The target is a STAS/SEC14 domain-containing protein from a Cytophagales bacterium, possibly one domain of it: MVQTSEVLFENRSITLAWDHKGQFLHVEWKGFANNEGYREILLKQIELTREKRARRILYDLRNMGVVSRDNQAYTNEEYFPAVSRAGNKVAAIVVPENVFGEMSVSAIMGARNEALFQAQIFDDPGPAKAWLEKT

The starting binder is a nanobody, numbered sequentially along its chain: DVQLQASGGGSVQAGGSLRLSCVASQNINSFWLMGWYRQVPGSQRERVALINKESTIIAGSVEGRFTISRDNAKNSIYLQMNNLKPEDSAVYYCRALSTREYWGQGTQVTVSS

Predicted complex (target, then binder):
Amino acid sequence: MVQTSEVLFENRSITLAWDHKGQFLHVEWKGFANNEGYREILLKQIELTREKRARRILYDLRNMGVVSRDNQAYTNEEYFPAVSRAGNKVAAIVVPENVFGEMSVSAIMGARNEALFQAQIFDDPGPAKAWLEKT
Amino acid sequence: DVQLQASGGGSVQAGGSLRLSCVASQNINSFWLMGWYRQVPGSQRERVALINKESTIIAGSVEGRFTISRDNAKNSIYLQMNNLKPEDSAVYYCRALSTREYWGQGTQVTVSS
Repeated sequence: MVQTSEVLFENRSITLAWDHKGQFLHVEWKGFANNEGYREILLKQIELTREKRARRILYDLRNMGVVSRDNQAYTNEEYFPAVSRAGNKVAAIVVPENVFGEMSVSAIMGARNEALFQAQIFDDPGPAKAWLEKT
Repeated sequence: DVQLQASGGGSVQAGGSLRLSCVASQNINSFWLMGWYRQVPGSQRERVALINKESTIIAGSVEGRFTISRDNAKNSIYLQMNNLKPEDSAVYYCRALSTREYWGQGTQVTVSS
């Protein structure tokens, strides 16, 4: 199979790639980001969502770490509305594998404005990509 | 402060069915995720199924045989287990996740060949 993914940005905490076949932004968290680093990553995601007109985002959160309460609020109050305005309508979420990531993501997702985008959960990127391609 | 009460386990022959229930002490919409895990003595807990308002996940080892559902009015989730096999024998635990993690006490499922 021809490689369909193009890395757009990468650091120790995250890889952001564009999947050409599925036409989605692939967000792969690799570990912890401090408060400033987390916000820089989200701002980059907004920029890339706008640039690619990304209707679809895959969040691979398996290795995601703790997100501070301030950044949980920022995610809901600033990030989700901004990516929605940039065109995002659907998200596939590959759930975190550790309890601290799970609790952070749970707090974010529990407080989100559900009208901004449709979300489904997965335990593996394969089914998540397949779902995004059909949605 | 959150209590999860799991029930519905028992003994069945291979090929049989069981339905597990988990009743939460509060509105289950307050949890982002709920689910079922199972554990054989000496092993780690294994995720069997997850559910929220929008979607479900079933572990590959039981796909096609188990289904998970929820009933908000009864603050409950269910695991329908069909075509049970001896390797499904375990204690099954209900879990709920919000800003904290909550576990039920478990219910034993025993499948004889």

The site spans a helical stretch of the target around E102 and S106, a strand carrying Q120 and I121, and neighboring loops. The binder's CDR1 lies between helix and strand, CDR2 meets the strand and loops, and CDR3 faces the helix. All structures and outcomes here are computational predictions; none comes from an assay. Each round modifies the incumbent, the best design so far.

Round 1 tests W32S/I57Y. In CDR1, W32 rests against target I93, V105, S106, M109 and I121, while I57 in CDR2 lies along target I121, F122 and D123. Against the incumbent, predicted binding is far weaker. No reliable complex emerges. Serine probably leaves a largely hydrophobic patch uncovered, but either substitution could be responsible.

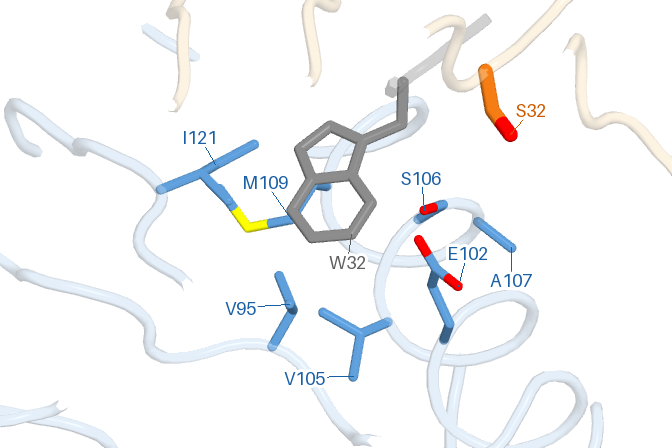
W32S near target V105, M109 and I121, with the old side chain gray, the new one orange and target residues blue. Throughout, dashed lines are the polar contacts of just the one model drawn; a bond that most other predictions lack is treated as absent in the text.

Round 2 makes L33F in CDR1, where leucine touches target I121. The predicted effect on target engagement is a large reduction. F33 still meets I121, and framework R47 gains a salt bridge to target E102, so the contacts do not explain the loss.

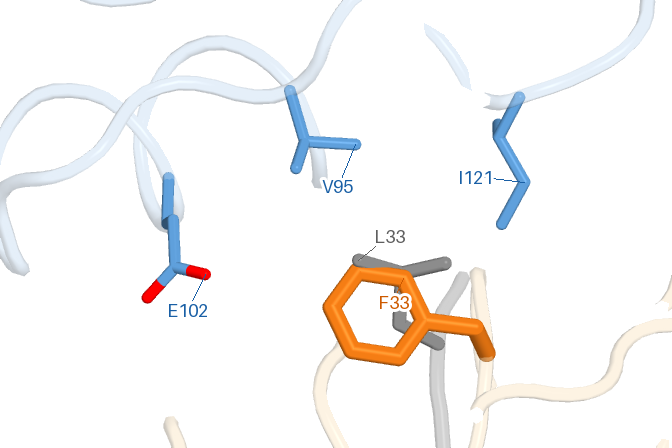
L33F near target V95, E102 and I121.

Round 3 combines W32S with T99I, replacing the tryptophan between helix and strand and a CDR3 threonine that touches target A107. The model says the pair greatly weakens the interface. The binder cannot be placed with confidence. Having W32S in common with round 1 casts suspicion on the loss of tryptophan, without isolating it.

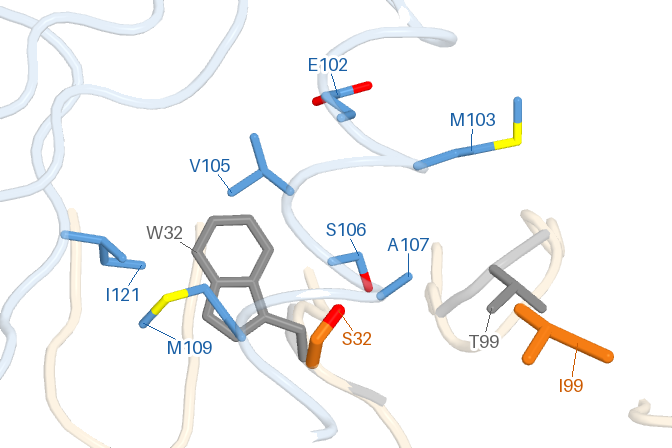
W32S/T99I laid onto the earlier pose, near target V105, A107, M109 and I121.

Round 4 tries S55N/T99V. In CDR2, S55 touches target Q120 and hydrogen-bonds to the backbone of I121; T99 meets target A107. The change is predicted to help binding, and this design becomes the incumbent. Both new residues preserve those contacts, and binder N52 now reaches target I121. The amide may suit the strand's backbone, or valine the nonpolar A107, but their contributions cannot be separated.

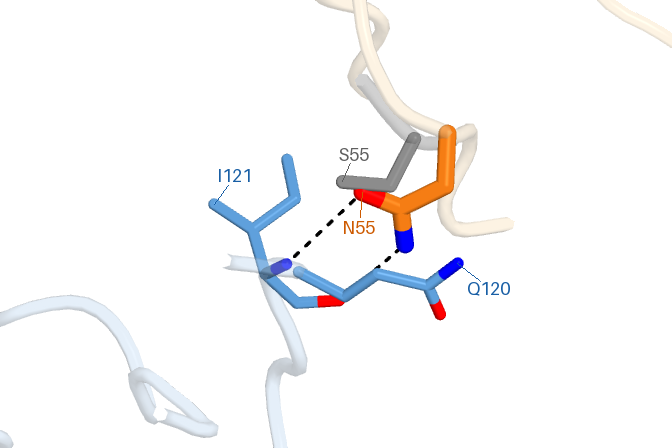
S55N beside target Q120 and I121.

Round 5 makes N55H, replacing the asparagine that hydrogen-bonds to the target's I121 backbone. It seems to diminish predicted affinity sharply. No dependable binding geometry is found. Histidine can also form hydrogen bonds, but its ring may be too bulky this close to the strand.

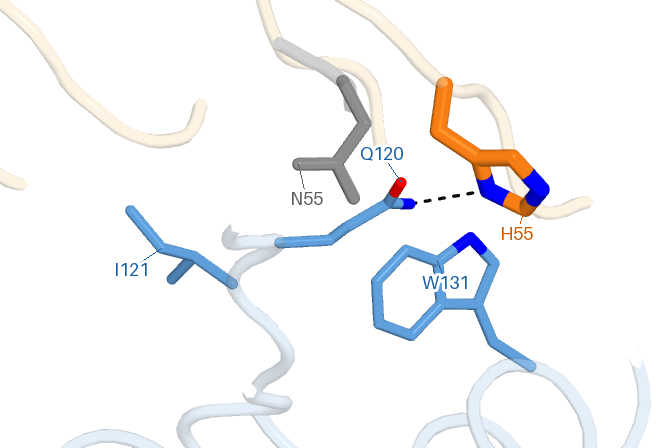
N55H near target Q120, I121 and W131.

Round 6 pairs N55D, at the same strand contact, with L97K in CDR3. L97 lies against target E102, M103 and S106, and its backbone hydrogen-bonds to S106. The calculation suggests much poorer binding. The arrangement is unresolved. Aspartate lacks asparagine's side-chain hydrogen-bond donor, and lysine puts a charge where leucine packed; either could be costly.

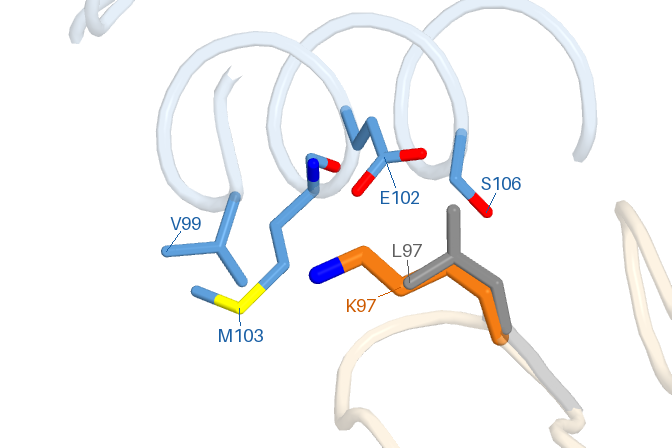
L97K laid onto the earlier pose, near target E102, M103 and S106.

Round 7 tests E54L/R95Y. E54 in CDR2 forms a salt bridge with target R112 and touches A119, though it also lies near the like-charged E114. R95 in CDR3 pairs with target E102. Compared with the incumbent, modelled binding is far weaker. No trustworthy complex results. Losing the charge pairs plausibly outweighs any relief of repulsion, although neither substitution is tested alone.

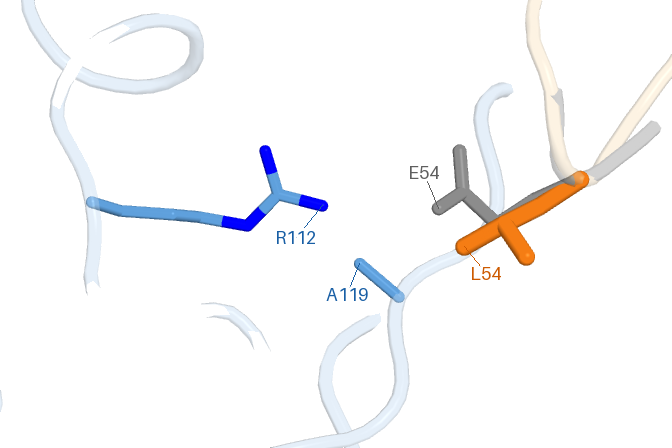
E54L laid onto the earlier pose, near target R112 and A119.

Round 8 makes V99G, removing the binder side chain that touches target A107. Predicted engagement improves, and the new incumbent carries N55 and G99. The glycine backbone hydrogen-bonds to target S106, while binder L97 stops resting against that serine. Glycine's flexibility may let CDR3 adopt a better backbone fit to the helix, worth more than the lost side-chain contacts.

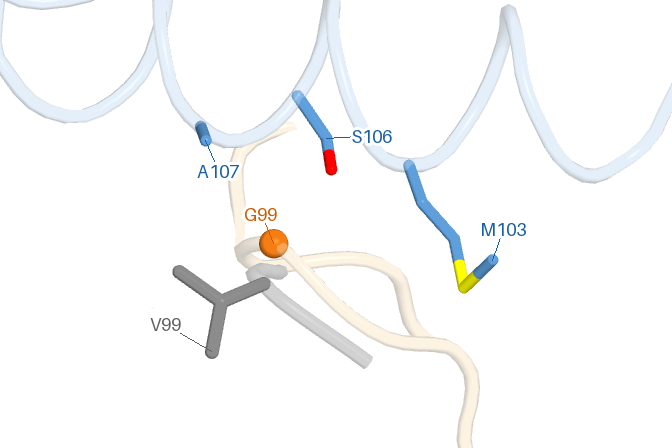
V99G near target M103, S106 and A107.

Round 9 tests I57Y alone, where isoleucine lies along target I121, F122 and D123. In the model, the interface is greatly weakened. The binder's position becomes uncertain. The long aromatic side chain probably fits poorly where the compact isoleucine sat. This substitution might therefore have been enough to account for round 1.

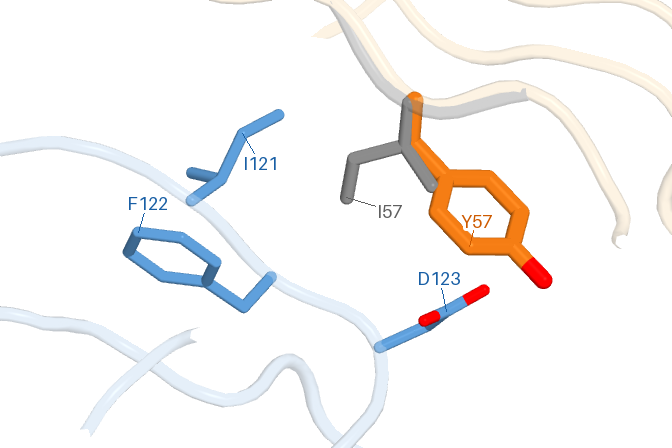
I57Y laid onto the earlier pose, near target I121, F122 and D123.

Round 10 introduces L97F/R100A in CDR3. L97 now rests on target E102, and R100 only grazes target M103 and S106. The change is expected to hurt binding badly. No credible docking is obtained. Phenylalanine may crowd the helix, or arginine may support the loop in ways its slight contacts do not reveal.

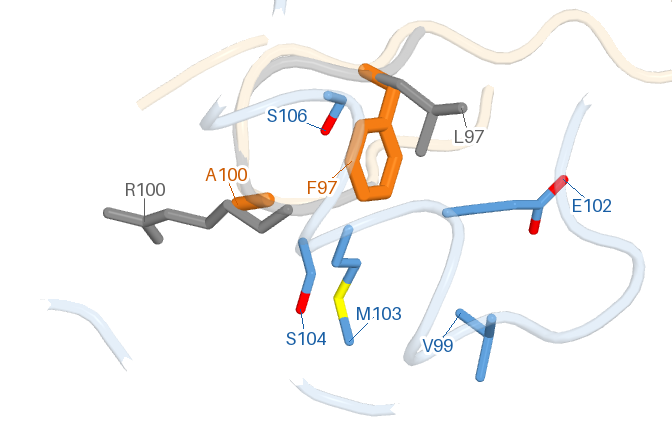
L97F/R100A laid onto the earlier pose, near target E102, M103 and S106.

Round 11 tries L50I/I57N in CDR2. L50 brushes target V95 and I121, while I57 covers the stretch from target I121 to D123. Computed affinity appears much diminished. The complex is poorly defined. Asparagine would offer less hydrophobic surface to the strand, though isoleucine's branching at position 50 could also disturb the fit.

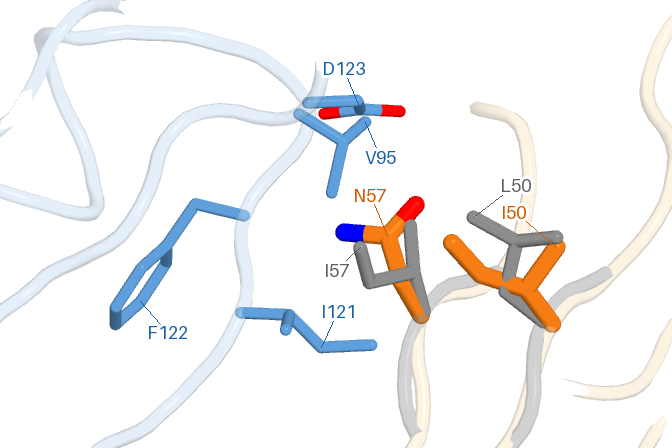
L50I/I57N laid onto the earlier pose, near target V95, I121, F122 and D123.

Round 12 makes R95S/R100Y, replacing the arginine paired with target E102 and the one at the margin of target M103 and S106. The prediction points to far poorer binding. No convincing placement is found. As in round 7, the R95 salt bridge is forfeited, a plausible cause that again comes with another substitution.

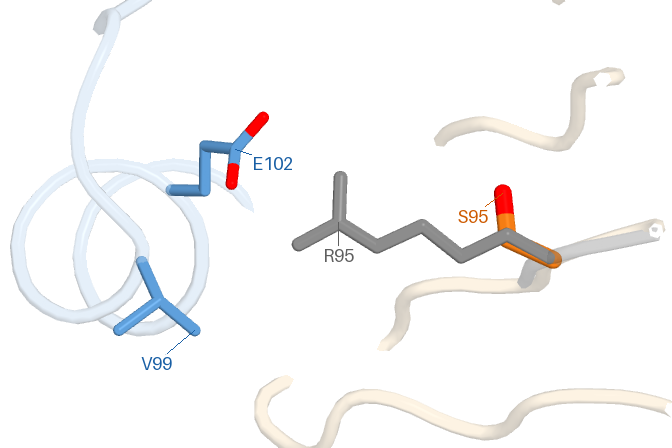
R95S laid onto the earlier pose, near target V99 and E102.

Round 13 tests N55F, at the asparagine beside target Q120 and the I121 backbone. Predicted binding is much weaker than the incumbent's. The model settles on no reliable orientation. Phenylalanine is bulky and has no side-chain hydrogen-bonding group; together with histidine, it suggests that rings fit poorly here.

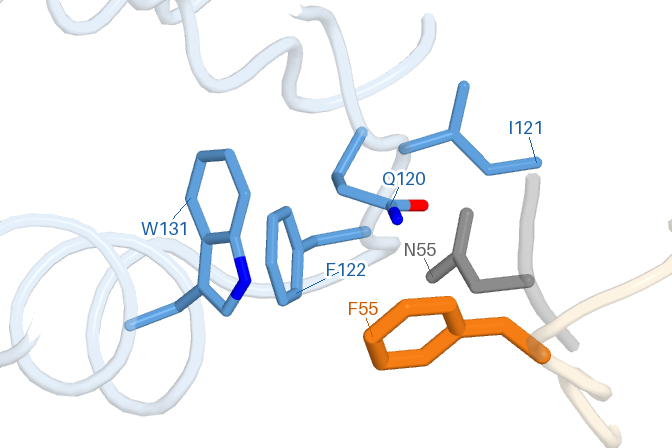
N55F near target Q120, I121, F122 and W131.

Round 14 combines W32E with S98T. W32 covers the patch around target V105, M109 and I121, whereas S98 in CDR3 makes only glancing contact with target S106. Modelled engagement is greatly reduced. The binding mode is left undetermined. A carboxylate on a hydrophobic patch is the likelier problem, though the added methyl group of threonine may contribute.

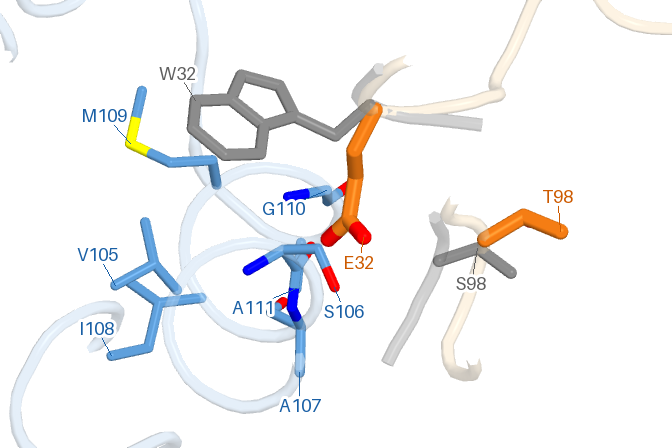
W32E/S98T laid onto the earlier pose, near target V105, S106 and M109.

Round 15 makes L97Q, replacing the leucine against target E102. The model indicates a much weaker interface. The binder shifts, bringing Q97 against target S106 and A107. W32 leaves target I93 and V105 for G110 and R112, binder Y37 touches target V99, and binder K53 loses its salt bridge to target E114. Leucine may help keep the binder in register along the helix.

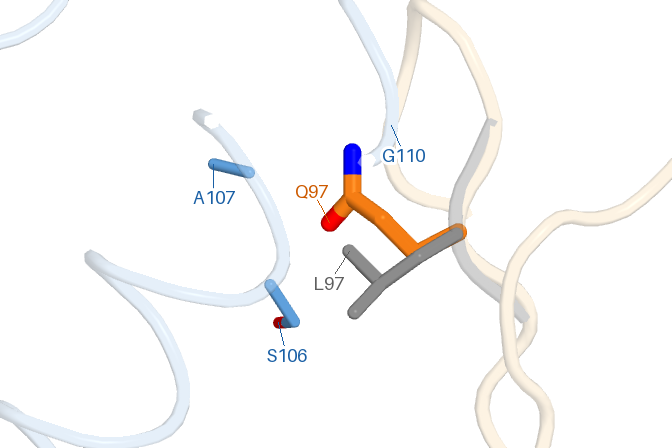
L97Q near target S106, A107 and G110, with the old binder laid onto the new pose.

Round 16 tries L97H at the same contact with target E102. The change is predicted to hurt binding severely. The binder again moves, with H97 meeting target S106 and A107. W32 trades target I93 and V105 for R112, and the K53 salt bridge breaks. Binder Y37 hydrogen-bonds to target E102 and binder Q44 touches target F100, apparently without compensating. Both polar replacements thus seem to dislodge the same contacts.

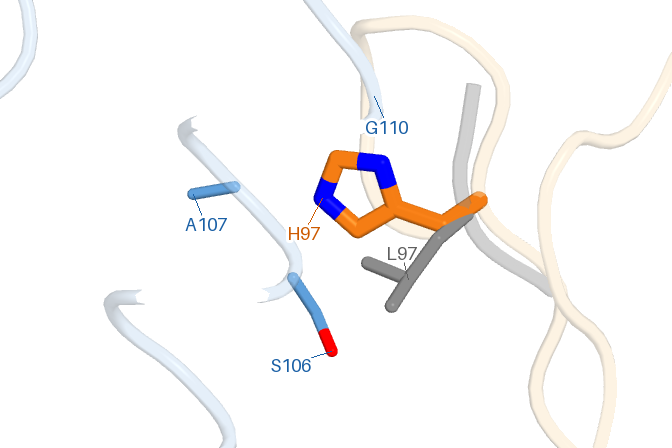
L97H near target S106, A107 and G110, with the old binder laid onto the new pose.

Round 17 tests N55Q/G99L. N55 hydrogen-bonds to the target's I121 backbone, and the G99 backbone to target S106. Predicted affinity seems to fall steeply. No well-defined complex forms. Glutamine may carry the amide too far, and leucine may restrict the backbone fit that glycine allows; the pair cannot distinguish these possibilities.

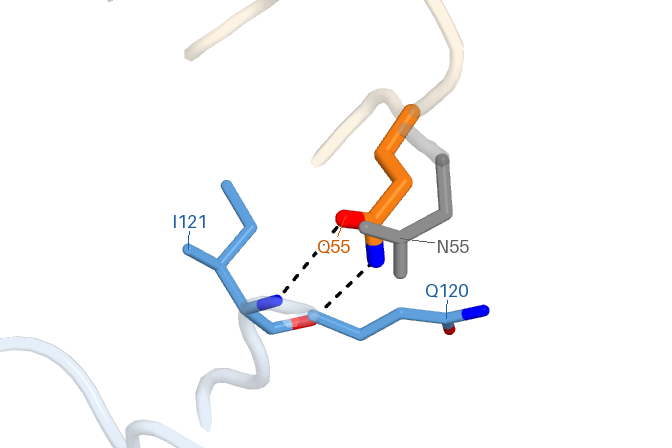
N55Q beside target Q120 and I121.

The best design overall is that of round 8, which differs from the start by S55N/T99G. It has a confidently modelled interface and is predicted to bind far better than the starting nanobody: DVQLQASGGGSVQAGGSLRLSCVASQNINSFWLMGWYRQVPGSQRERVALINKENTIIAGSVEGRFTISRDNAKNSIYLQMNNLKPEDSAVYYCRALSGREYWGQGTQVTVSS

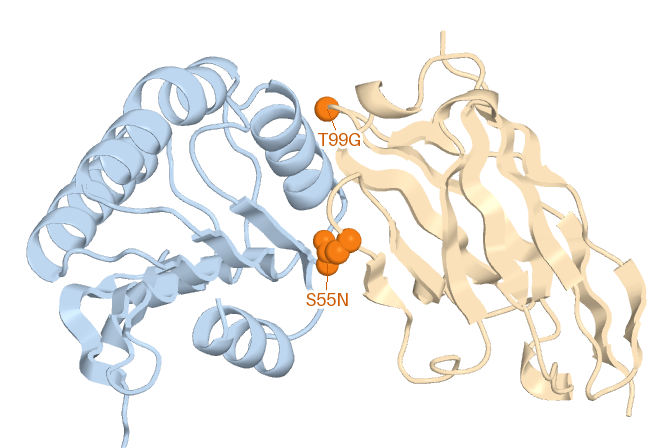
The final complex, with the target pale blue, the binder pale orange and the side chains that differ from the start as orange spheres.

For this target, the predictions favor hydrophobic cover between helix and strand, supplied by binder W32 with L33 beside it, although W32 is never replaced alone. Along the target's Q120 to D123 stretch, they favor a small hydrogen-bonding residue at binder position 55, asparagine in the best design, and a compact aliphatic residue at 57. Against the helix, they favor leucine at 97 and glycine at 99, whose backbone reaches target S106.

The best model also has complementary charges, pairing binder R47 and R95 with target E102, K53 with E114, and E54 with R112, though their individual worth is untested. The predictions argue against aromatic rings at binder positions 33, 55 and 57 and polar replacements at 97, and more tentatively against shrinking or charging position 32 or removing the salt bridges.